The target is a bacterial divalent cation tolerance protein.

Target sequence: MTDTLIVLTNLPDAATADALAARLVEARLVACVNILAPCRSVYRWQGAVERAEEIPLLMKTTAERYPALEAAIREQHPYELPEIVAVPVMRGLPAYLDWVAAETALAPTDGAPPPSAK

Starting minibinder: SAAERRRREAYLRRVARMMLREMLRRGKSEADAVEVGEEYLREHGYEIVPDDELPEPYHPKRAILTRSQFRFLVRELRRLYREARRAAR

The predicted pose of the binder on its target:
Amino acid sequence: MTDTLIVLTNLPDAATADALAARLVEARLVACVNILAPCRSVYRWQGAVERAEEIPLLMKTTAERYPALEAAIREQHPYELPEIVAVPVMRGLPAYLDWVAAETALAPTDGAPPPSAK
Amino acid sequence: SAAERRRREAYLRRVARMMLREMLRRGKSEADAVEVGEEYLREHGYEIVPDDELPEPYHPKRAILTRSQFRFLVRELRRLYREARRAAR
């Protein structure tokens, strides 16, 4: 098992998703964000089945950075109880996983080119 | 309960901080707080409902505020603005 996490959250619209994704990358809380196609969420609320359209964000980060990432998402997310879950990356291309760690480090070294993958 | 009220107020204060950031970015002032607040909520998918329509507890997939909670949010925004102005002097 690697130190890399895939973290998922859902947002109510594309503009909010784009703004959050940009801020998280700029803050080095994630190495990249995939902004996915809209999904249909089906859930139960107070005894009724409801539906919503949401924009999923798929984020790559490290276990070390996750607490700060969770706090930053909570600070900016419009929902009071946002969906925030993490999945451990069991295996990955080693150079890519190294890039994720480098781009989320608090004091990154200059000169390391990013890999082209997200 | 008091714990639930504190949690809800903490959430509203987080929303107010985001509104302050936008208000300062646009060069708006305390007099514009209601306008800035309403525009921010509309642009970011929040809904304002009458006080008797808020589902309790919080909704997991909608950003809902009552009109009373919006008034609280505007008071917080004004307070934060005044603090930010004092810090800038």
């Amino acid at each position: 098992m690697t130190d890399t996490l895939i973290v998922l959250t859902n947002l109510p619209d594309a503009a909010t998703a784009d703004a959050l994704a940009a801020r998280l990358v700029e803050a080095r809380l994630v190495a990249c964000v995939n902004i996915l196609a809209p999904c249909r969420s089906v859930y139960r609320w107070q005894g009724a089945v409801e539906r919503a359209e949401e924009i999923p964000l798929l984020m790559k980060t490290t276990a070390e950075r996750y607490p700060a990432l969770e706090a930053a998402i909570r600070e900016q997310h419009p929902y009071e109880l946002p969906e925030i879950v993490a999945v451990p990356v069991m295996r990955g291309l080693p150079a890519y996983l190294d890039w994720v760690a480098a781009e989320t480090a608090l004091a990154p070294t200059d000169g390391a080119p990013p890999p082209s993958a997200k | 309960s008091a714990a639930e009220r504190r949690r809800r107020e903490a959430y509203l204060r987080r929303v107010a901080r985001m509104m302050l950031r936008e208000m300062l970015r646009r060069g708006k002032s305390e007099a514009d707080a209601v306008e800035v607040g309403e525009e921010y909520l509309r642009e970011h998918g929040y809904e304002i409902v009458p006080d008797d329509e808020l589902p309790e507890p919080y909704h997991p997939k909608r950003a809902i505020l009552t009109r009373s909670q919006f008034r609280f949010l505007v008071r917080e925004l004004r307070r934060l603005y005044r603090e930010a102005r004092r810090a800038a002097r």

Every structure and binding outcome here is a computed prediction, and none has been checked by experiment.

## Step 1: P55A and H59S

In a binder loop, P55 rests against target W45, while H59 lies against target Y43 and W45 and hydrogen-bonds to E50. Are the substitutions P55A and H59S deleterious to binding?

Prediction: Yes, severely.

No reliable bound arrangement emerges. Both substitutions remove a ring from beside the target's aromatic residues, and serine may be too short to reach E50. The starting design remains the current lead.

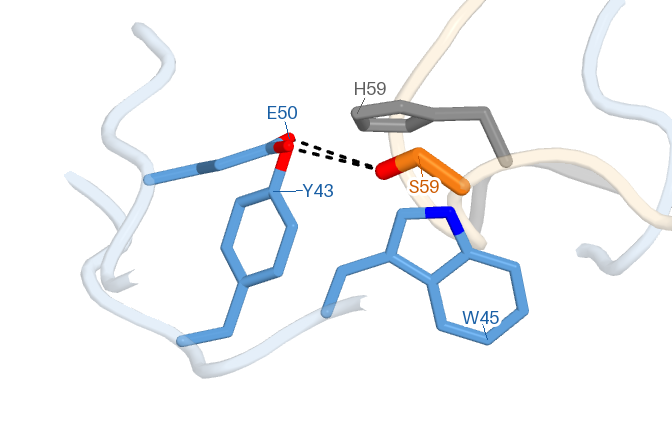
H59S near target Y43, W45 and E50, with the old side chain gray, the new one orange and target residues blue. The close-ups each come from a single predicted structure, whose polar contacts are dashed; some don't hold up in repeat predictions, and the text doesn't count them.

## Step 2: P60H, K61R and A63R

Binder P60 sits against target Y43 and W45, and strand residue A63 against P78. Binder K61 contacts target Y43, forms salt bridges with E54 and E83, and hydrogen-bonds through its backbone to Y79. Could you say whether P60H, K61R and A63R are likely to hurt the interaction?

Prediction: Yes, they likely hurt it.

The binder's placement becomes uncertain. Arginine preserves the charge at 61, so lost proline rigidity or crowding at 63 seems more plausible. All three are dropped.

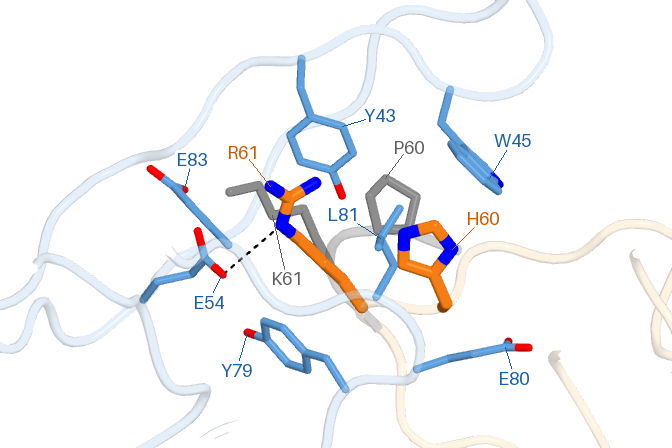
K61R and P60H near target Y43, W45, E54 and E83.

## Step 3: P60L and R62E

Binder P60 meets target Y43 and W45, whereas its loop neighbor R62 only grazes target Y79. Briefly: P60L plus R62E, and binding?

Prediction: They impair it greatly.

The complex cannot be modelled with confidence, and the pair is discarded. Leucine may loosen the loop, and glutamate brings negative charge toward an already acidic surface. Either could be responsible.

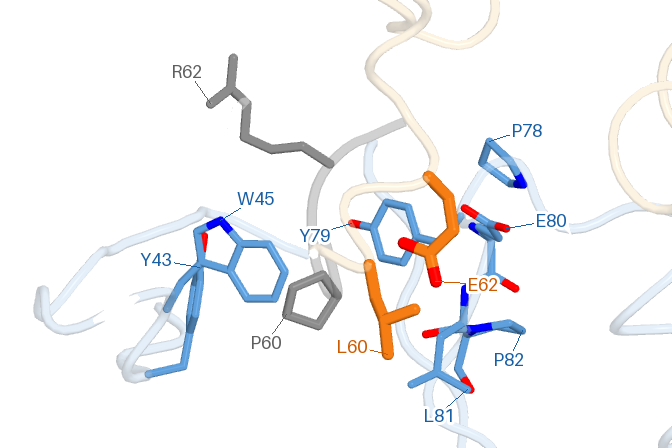
P60L and R62E, overlaid on the earlier design's pose, near target Y43, W45 and Y79.

## Step 4: R8Y

On the binder's first helix, R8 lies against target E80 and forms a salt bridge with it. What is your best estimate: does R8Y strengthen, weaken or preserve binding?

Prediction: It weakens binding, by this estimate.

No dependable pose is found, so R8 stays. This lone substitution suggests that the charge pairing with E80 matters, since a neutral tyrosine cannot supply it.

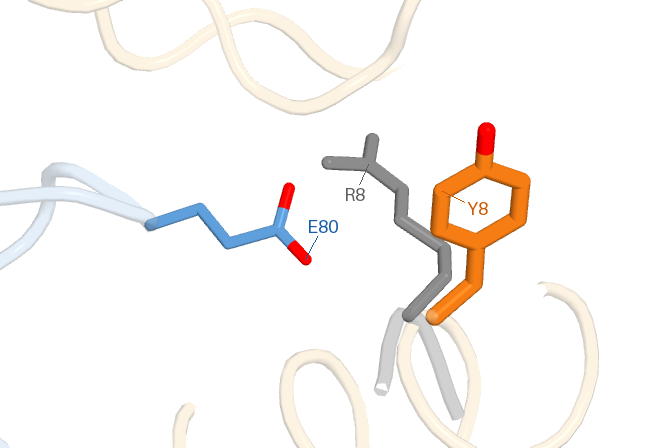
R8Y beside target E80.

## Step 5: H44S and P60V

Binder H44, on the second helix, brushes target P12, D13, T16 and P78. Binder P60 leans on target Y43 and W45. Are H44S and P60V deleterious?

Prediction: Yes, strongly so.

The binder has no convincing placement, and neither substitution is kept. Valine is hydrophobic but cannot restrain the backbone as proline does, which may matter here, although H44S could also contribute.

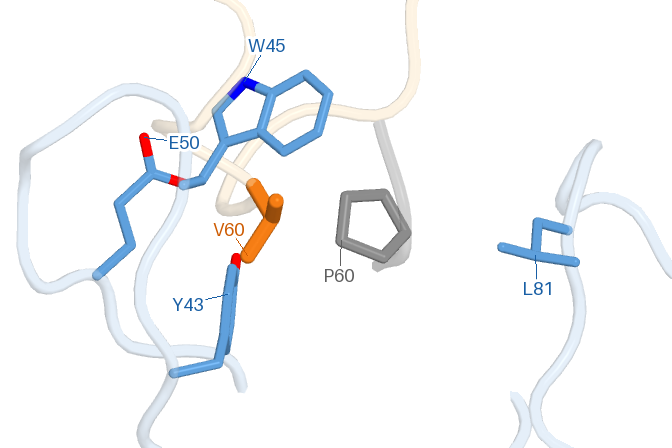
P60V, superimposed on the earlier design's pose, near target Y43, W45, E50 and L81.

## Step 6: H44S, E56Q and H59F

Binder H44 only skims the target, and the backbone of loop residue E56 hydrogen-bonds to target Q46. Binder H59 contacts target Y43, W45 and E50. Would H44S, E56Q and H59F be likely to hurt the interaction?

Prediction: Yes, they likely hurt it badly.

The bound structure is too uncertain to read. Phenylalanine offers a ring but, unlike histidine, cannot hydrogen-bond to E50, so position 59 may need both features. The current lead stands.

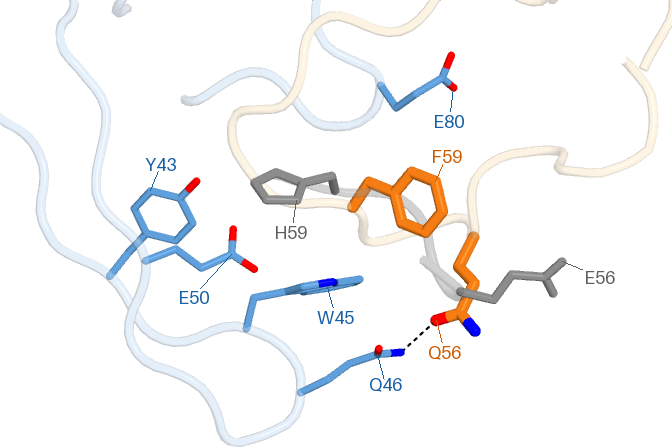
H59F and E56Q near target Y43, W45, Q46 and E50.

## Step 7: R7H and R62Y

Binder R7, on the first helix, forms a salt bridge with target E80, while binder R62 has only marginal contact with target Y79. In brief, what do R7H and R62Y do to binding?

Prediction: They impair it severely.

No trustworthy pose results, and both are rejected. Removing two positive charges probably reduces attraction to the target's glutamates, though their shares cannot be separated.

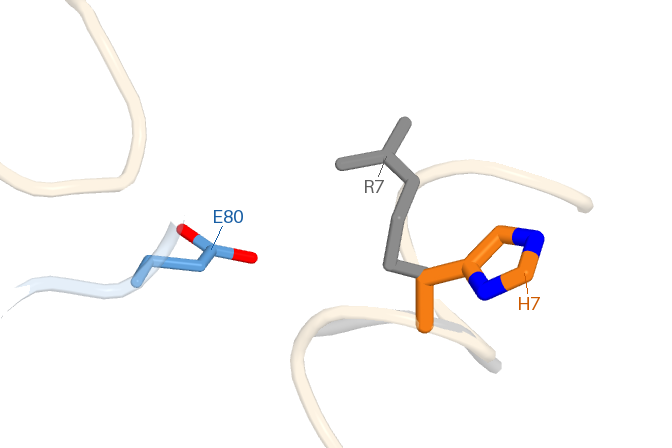
R7H, placed on the earlier design's pose, beside target E80.

## Step 8: R21G, P60R and A63L

On the first helix, binder R21 lies against target R23 despite their like charges. Binder P60 contacts target Y43 and W45, and binder A63 meets target P78. By your estimate, do R21G, P60R and A63L strengthen, weaken or preserve binding?

Prediction: They weaken it greatly.

The model finds no settled arrangement. Any relief from repulsion may be outweighed by glycine destabilizing the helix, or by larger side chains crowding 60 and 63. None is retained.

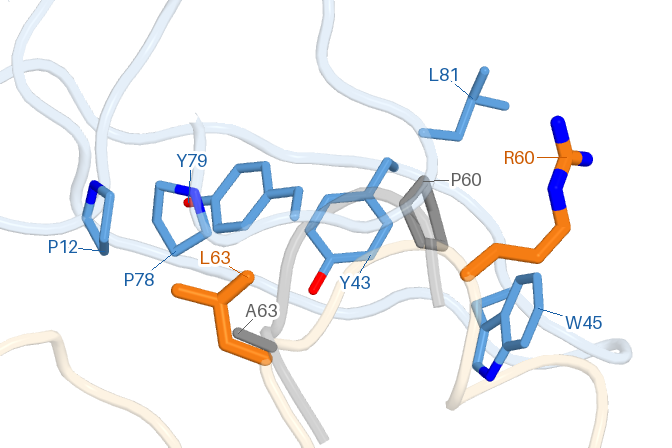
P60R and A63L, overlaid on the earlier design's pose, near target Y43, W45 and P78.

## Step 9: G45T and Y58P

Both positions are in binder loops: G45 scarcely reaches target D13, and Y58 rests on target E80 and L81. Are G45T and Y58P deleterious?

Prediction: No, they are advantageous.

Binder T45 contacts target P12 and hydrogen-bonds to D13, while binder P58 keeps the contact with E80. Binder H44 now touches and hydrogen-bonds to target T16, and binder P60 trades target Y43 for L81. Threonine appears to add an anchor, and proline may stiffen the loop. Both enter the current lead.

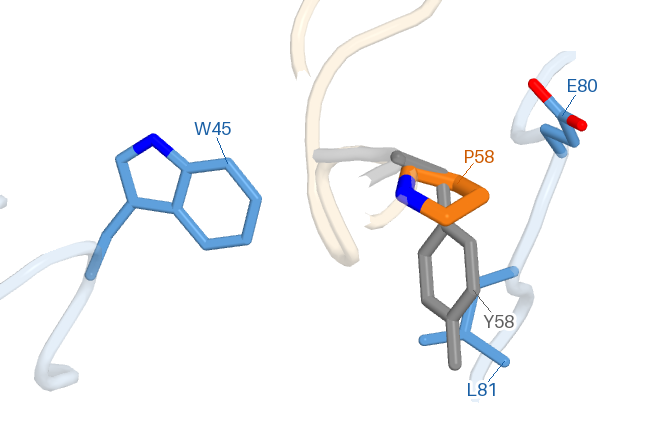
Y58P near target W45, E80 and L81.

## Step 10: R42E

Binder R42, on the second helix, has no lasting contact with the target. Could you tell me whether R42E is likely to hurt the interaction?

Prediction: No, the interaction probably stays about the same.

E42 also stays clear of the target, which likely explains why the charge reversal is tolerated. Elsewhere, binder R21 regains contact with target R23. The current lead keeps R42.

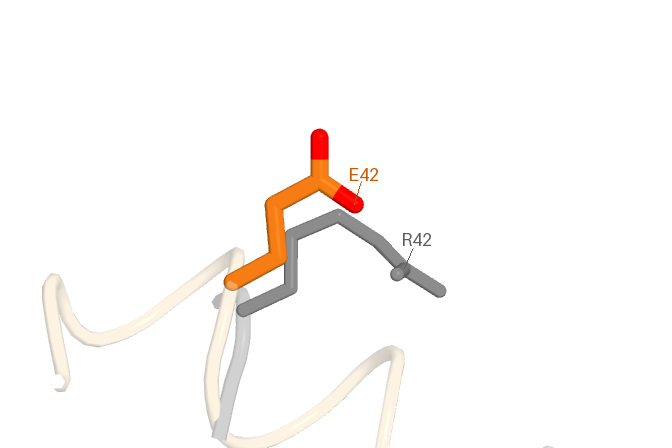
R42E, with no target residue close enough to be drawn.

## Step 11: M18R and K61R

Binder M18, on the first helix, rests on target Q76. Binder K61 contacts target S41 and Y43, pairs with E54 and E83, and bonds through its backbone to Y79. Briefly: M18R plus K61R, and binding?

Prediction: Essentially no effect.

Binder R18 keeps the Q76 contact and adds a hydrogen bond to the target's E75 backbone. R61 reproduces lysine's contacts. Both long side chains seem adequate stand-ins, but neither is carried forward.

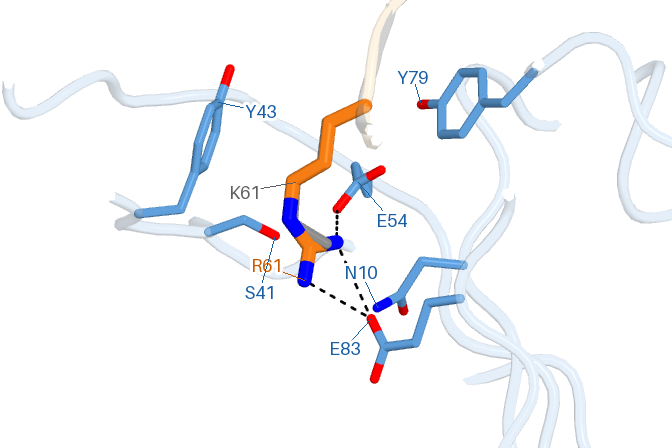
K61R near target S41, Y43, E54, Y79 and E83.

## Step 12: Y11W

On the first helix, binder Y11 lies against target Y79 and E80 and hydrogen-bonds to the P78 backbone. What is your best estimate of how Y11W affects binding?

Prediction: It strengthens binding, by this estimate.

W11 preserves those contacts and also hydrogen-bonds to the Y79 backbone. Binder R14 gains contact with target R74, and binder M18 with target H77. Tryptophan's broad ring and NH donor seem to suit this target loop, and W11 joins the current lead.

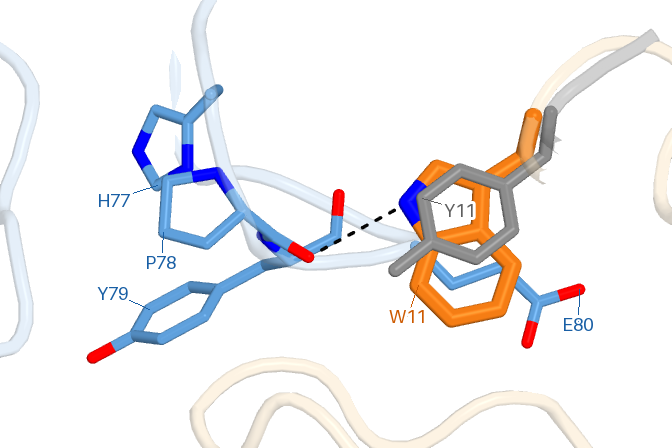
Y11W near target H77, P78, Y79 and E80.

## Step 13: Y46M and P60Y

Binder loop residue Y46 sits on target P78, and binder P60 on target W45 and L81. Are Y46M and P60Y deleterious?

Prediction: Yes, highly deleterious.

Binder M46 still meets P78. Y60 keeps proline's partners, adds target Y43 and hydrogen-bonds to the target's R44 backbone, while binder K61 loses target S41. These contacts do not explain so large a drop, though lost loop rigidity might. Both substitutions are discarded.

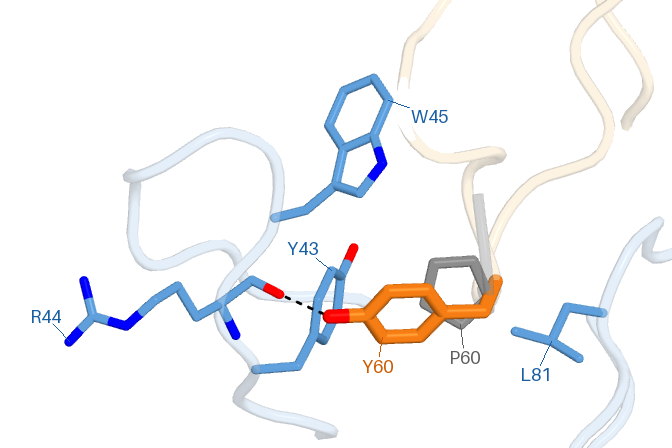
P60Y near target Y43, R44, W45 and L81.

## Step 14: R14E, M18Y and H59W

On the first helix, binder R14 contacts target R74 and E75 and hydrogen-bonds to the R74 backbone, while binder M18 touches target E75, Q76 and H77. Binder H59 engages target Y43, W45 and E50. Are R14E, M18Y and H59W likely to hurt the interaction?

Prediction: Yes, they likely hurt it severely.

No credible docking arrangement remains. Glutamate could complement R74 but repel E75, and the bulkier rings may not fit at 18 and 59. The current lead is unchanged.

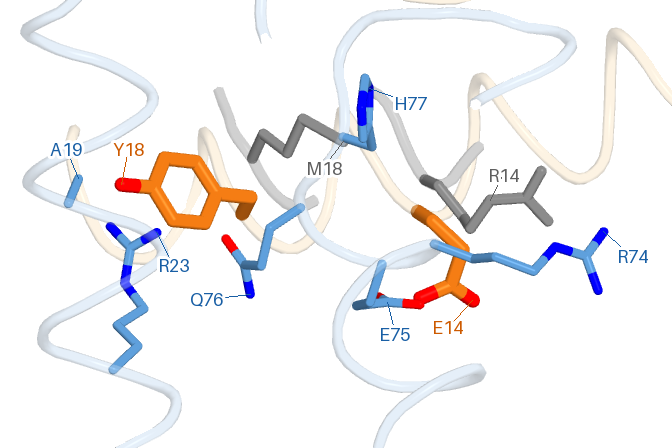
M18Y and R14E, superimposed on the earlier design's pose, near target R74, E75, Q76 and H77.

## Step 15: W11Y, K61H and Q69E

Binder W11 engages target P78, Y79 and E80. Binder K61 forms salt bridges with target E54 and E83 and contacts S41, Y43 and Y79. Binder Q69, on the third helix, makes no persistent contact. In short, what do W11Y, K61H and Q69E do to binding?

Prediction: They improve it.

Binder Y11 gives up the Y79 hydrogen bond but rests on P78, and E69 remains uninvolved. H61 loses S41 and both salt bridges, yet hydrogen-bonds to E54 and retains Y43 and Y79. Binder R62 gains a salt bridge with target E50, and binder A63 reaches target Y79. Binder R8, R14 and P60 lose close packing with target E80, R74 and W45, respectively.

A resettled loop may explain the gain, but no substitution can be credited individually. All three enter the current lead.

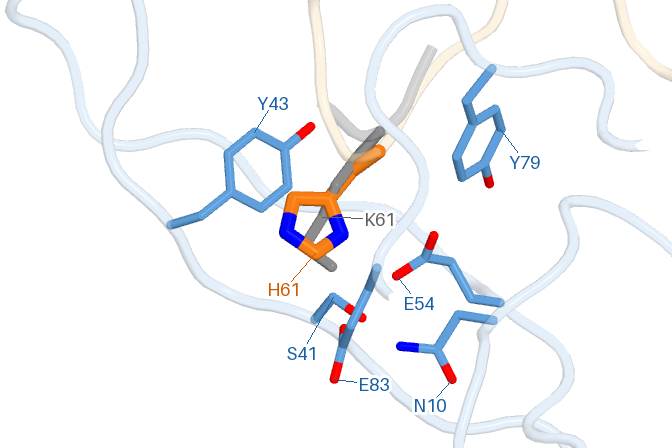
K61H near target S41, Y43, E54, Y79 and E83.

## Step 16: V34L and P55L

Binder V34, on the second helix, has no sustained target contact, and binder P55 rests on target W45. Would you estimate that V34L and P55L strengthen, weaken or preserve binding?

Prediction: They strengthen it, by this estimate.

Binder L34 stays off the interface, and L55 only brushes target W45, Q46 and E80. The backbone of binder L54 gains a hydrogen bond to target Q46, while binder R14 loses its bond to target R74. The benefit may be indirect, through loop shape or internal packing. Both are adopted.

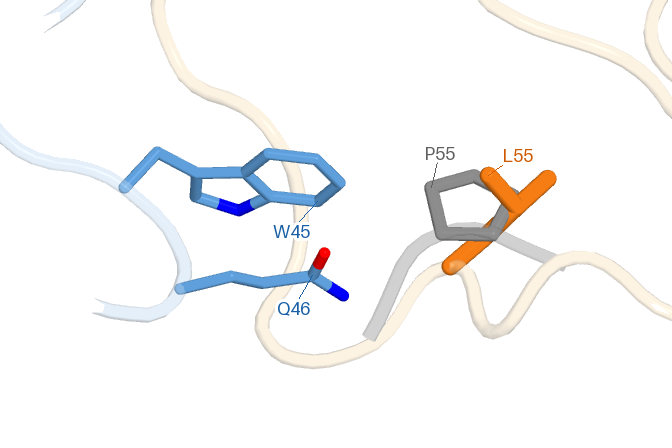
P55L near target W45 and Q46.

## Step 17: E43N, H61P and R62M

Binder E43, on the second helix, grazes target D13 and T16. Binder H61 contacts target Y43 and hydrogen-bonds to E54 and Y79, while binder R62 pairs with target E50. Are E43N, H61P and R62M deleterious?

Prediction: Yes, strongly.

Binder N43 remains peripheral. P61 touches the same partners but loses both hydrogen bonds, and M62 exchanges the salt bridge for contact with target Y43 and W45. Binder P57 and H59 lose target W45 and Y43, respectively, although binder Y46 gains a hydrogen bond to the target's P78 backbone. The lost polar links probably outweigh the gains, and all three are rejected.

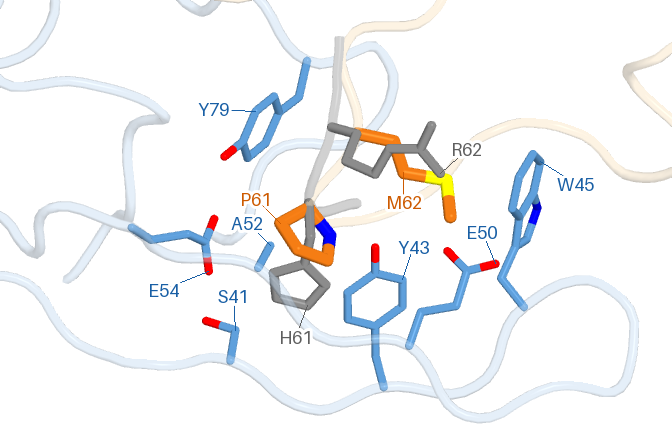
H61P and R62M near target Y43, W45, E50, E54 and Y79.

## What the target wants

The best design comes from step 16. It carries V34L, G45T, P55L, Y58P, K61H and Q69E, and is predicted to bind far better than the start, with a confidently modelled interface.

Final sequence: SAAERRRREAYLRRVARMMLREMLRRGKSEADALEVGEEYLREHTYEIVPDDELLEPPHPHRAILTRSEFRFLVRELRRLYREARRAAR

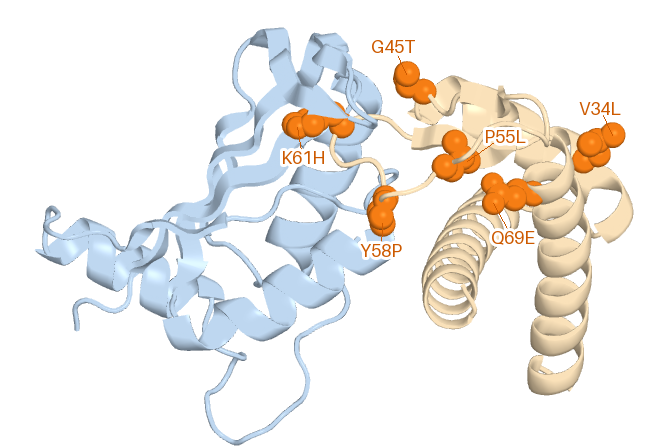
The final complex, with the target pale blue, the binder pale orange and side chains that differ from the start as orange spheres.

The predictions favor a proline-rich binder loop laid across target Y43, W45, E80 and L81. Binder position 59 appears to need a compact polar ring that reaches target E50, and position 60 a proline. Position 61 accepts histidine, lysine or arginine, which can all engage target E54 while leaving a backbone NH available. Arginine suits 62, opposite target E50.

On the first helix, the predictions favor arginine at 8 for target E80, and tyrosine or tryptophan at 11, an aromatic hydrogen-bond donor against target P78 to E80. Binder H44 and T45 add polar anchors at target T16 and D13, while binder Y46 and the small A63 cover target P78.

The predictions discourage replacing H59 or P60, enlarging A63, or removing positive charge near the target's glutamates. Apart from R8Y, these warnings rest on combined substitutions, so each position's share remains uncertain.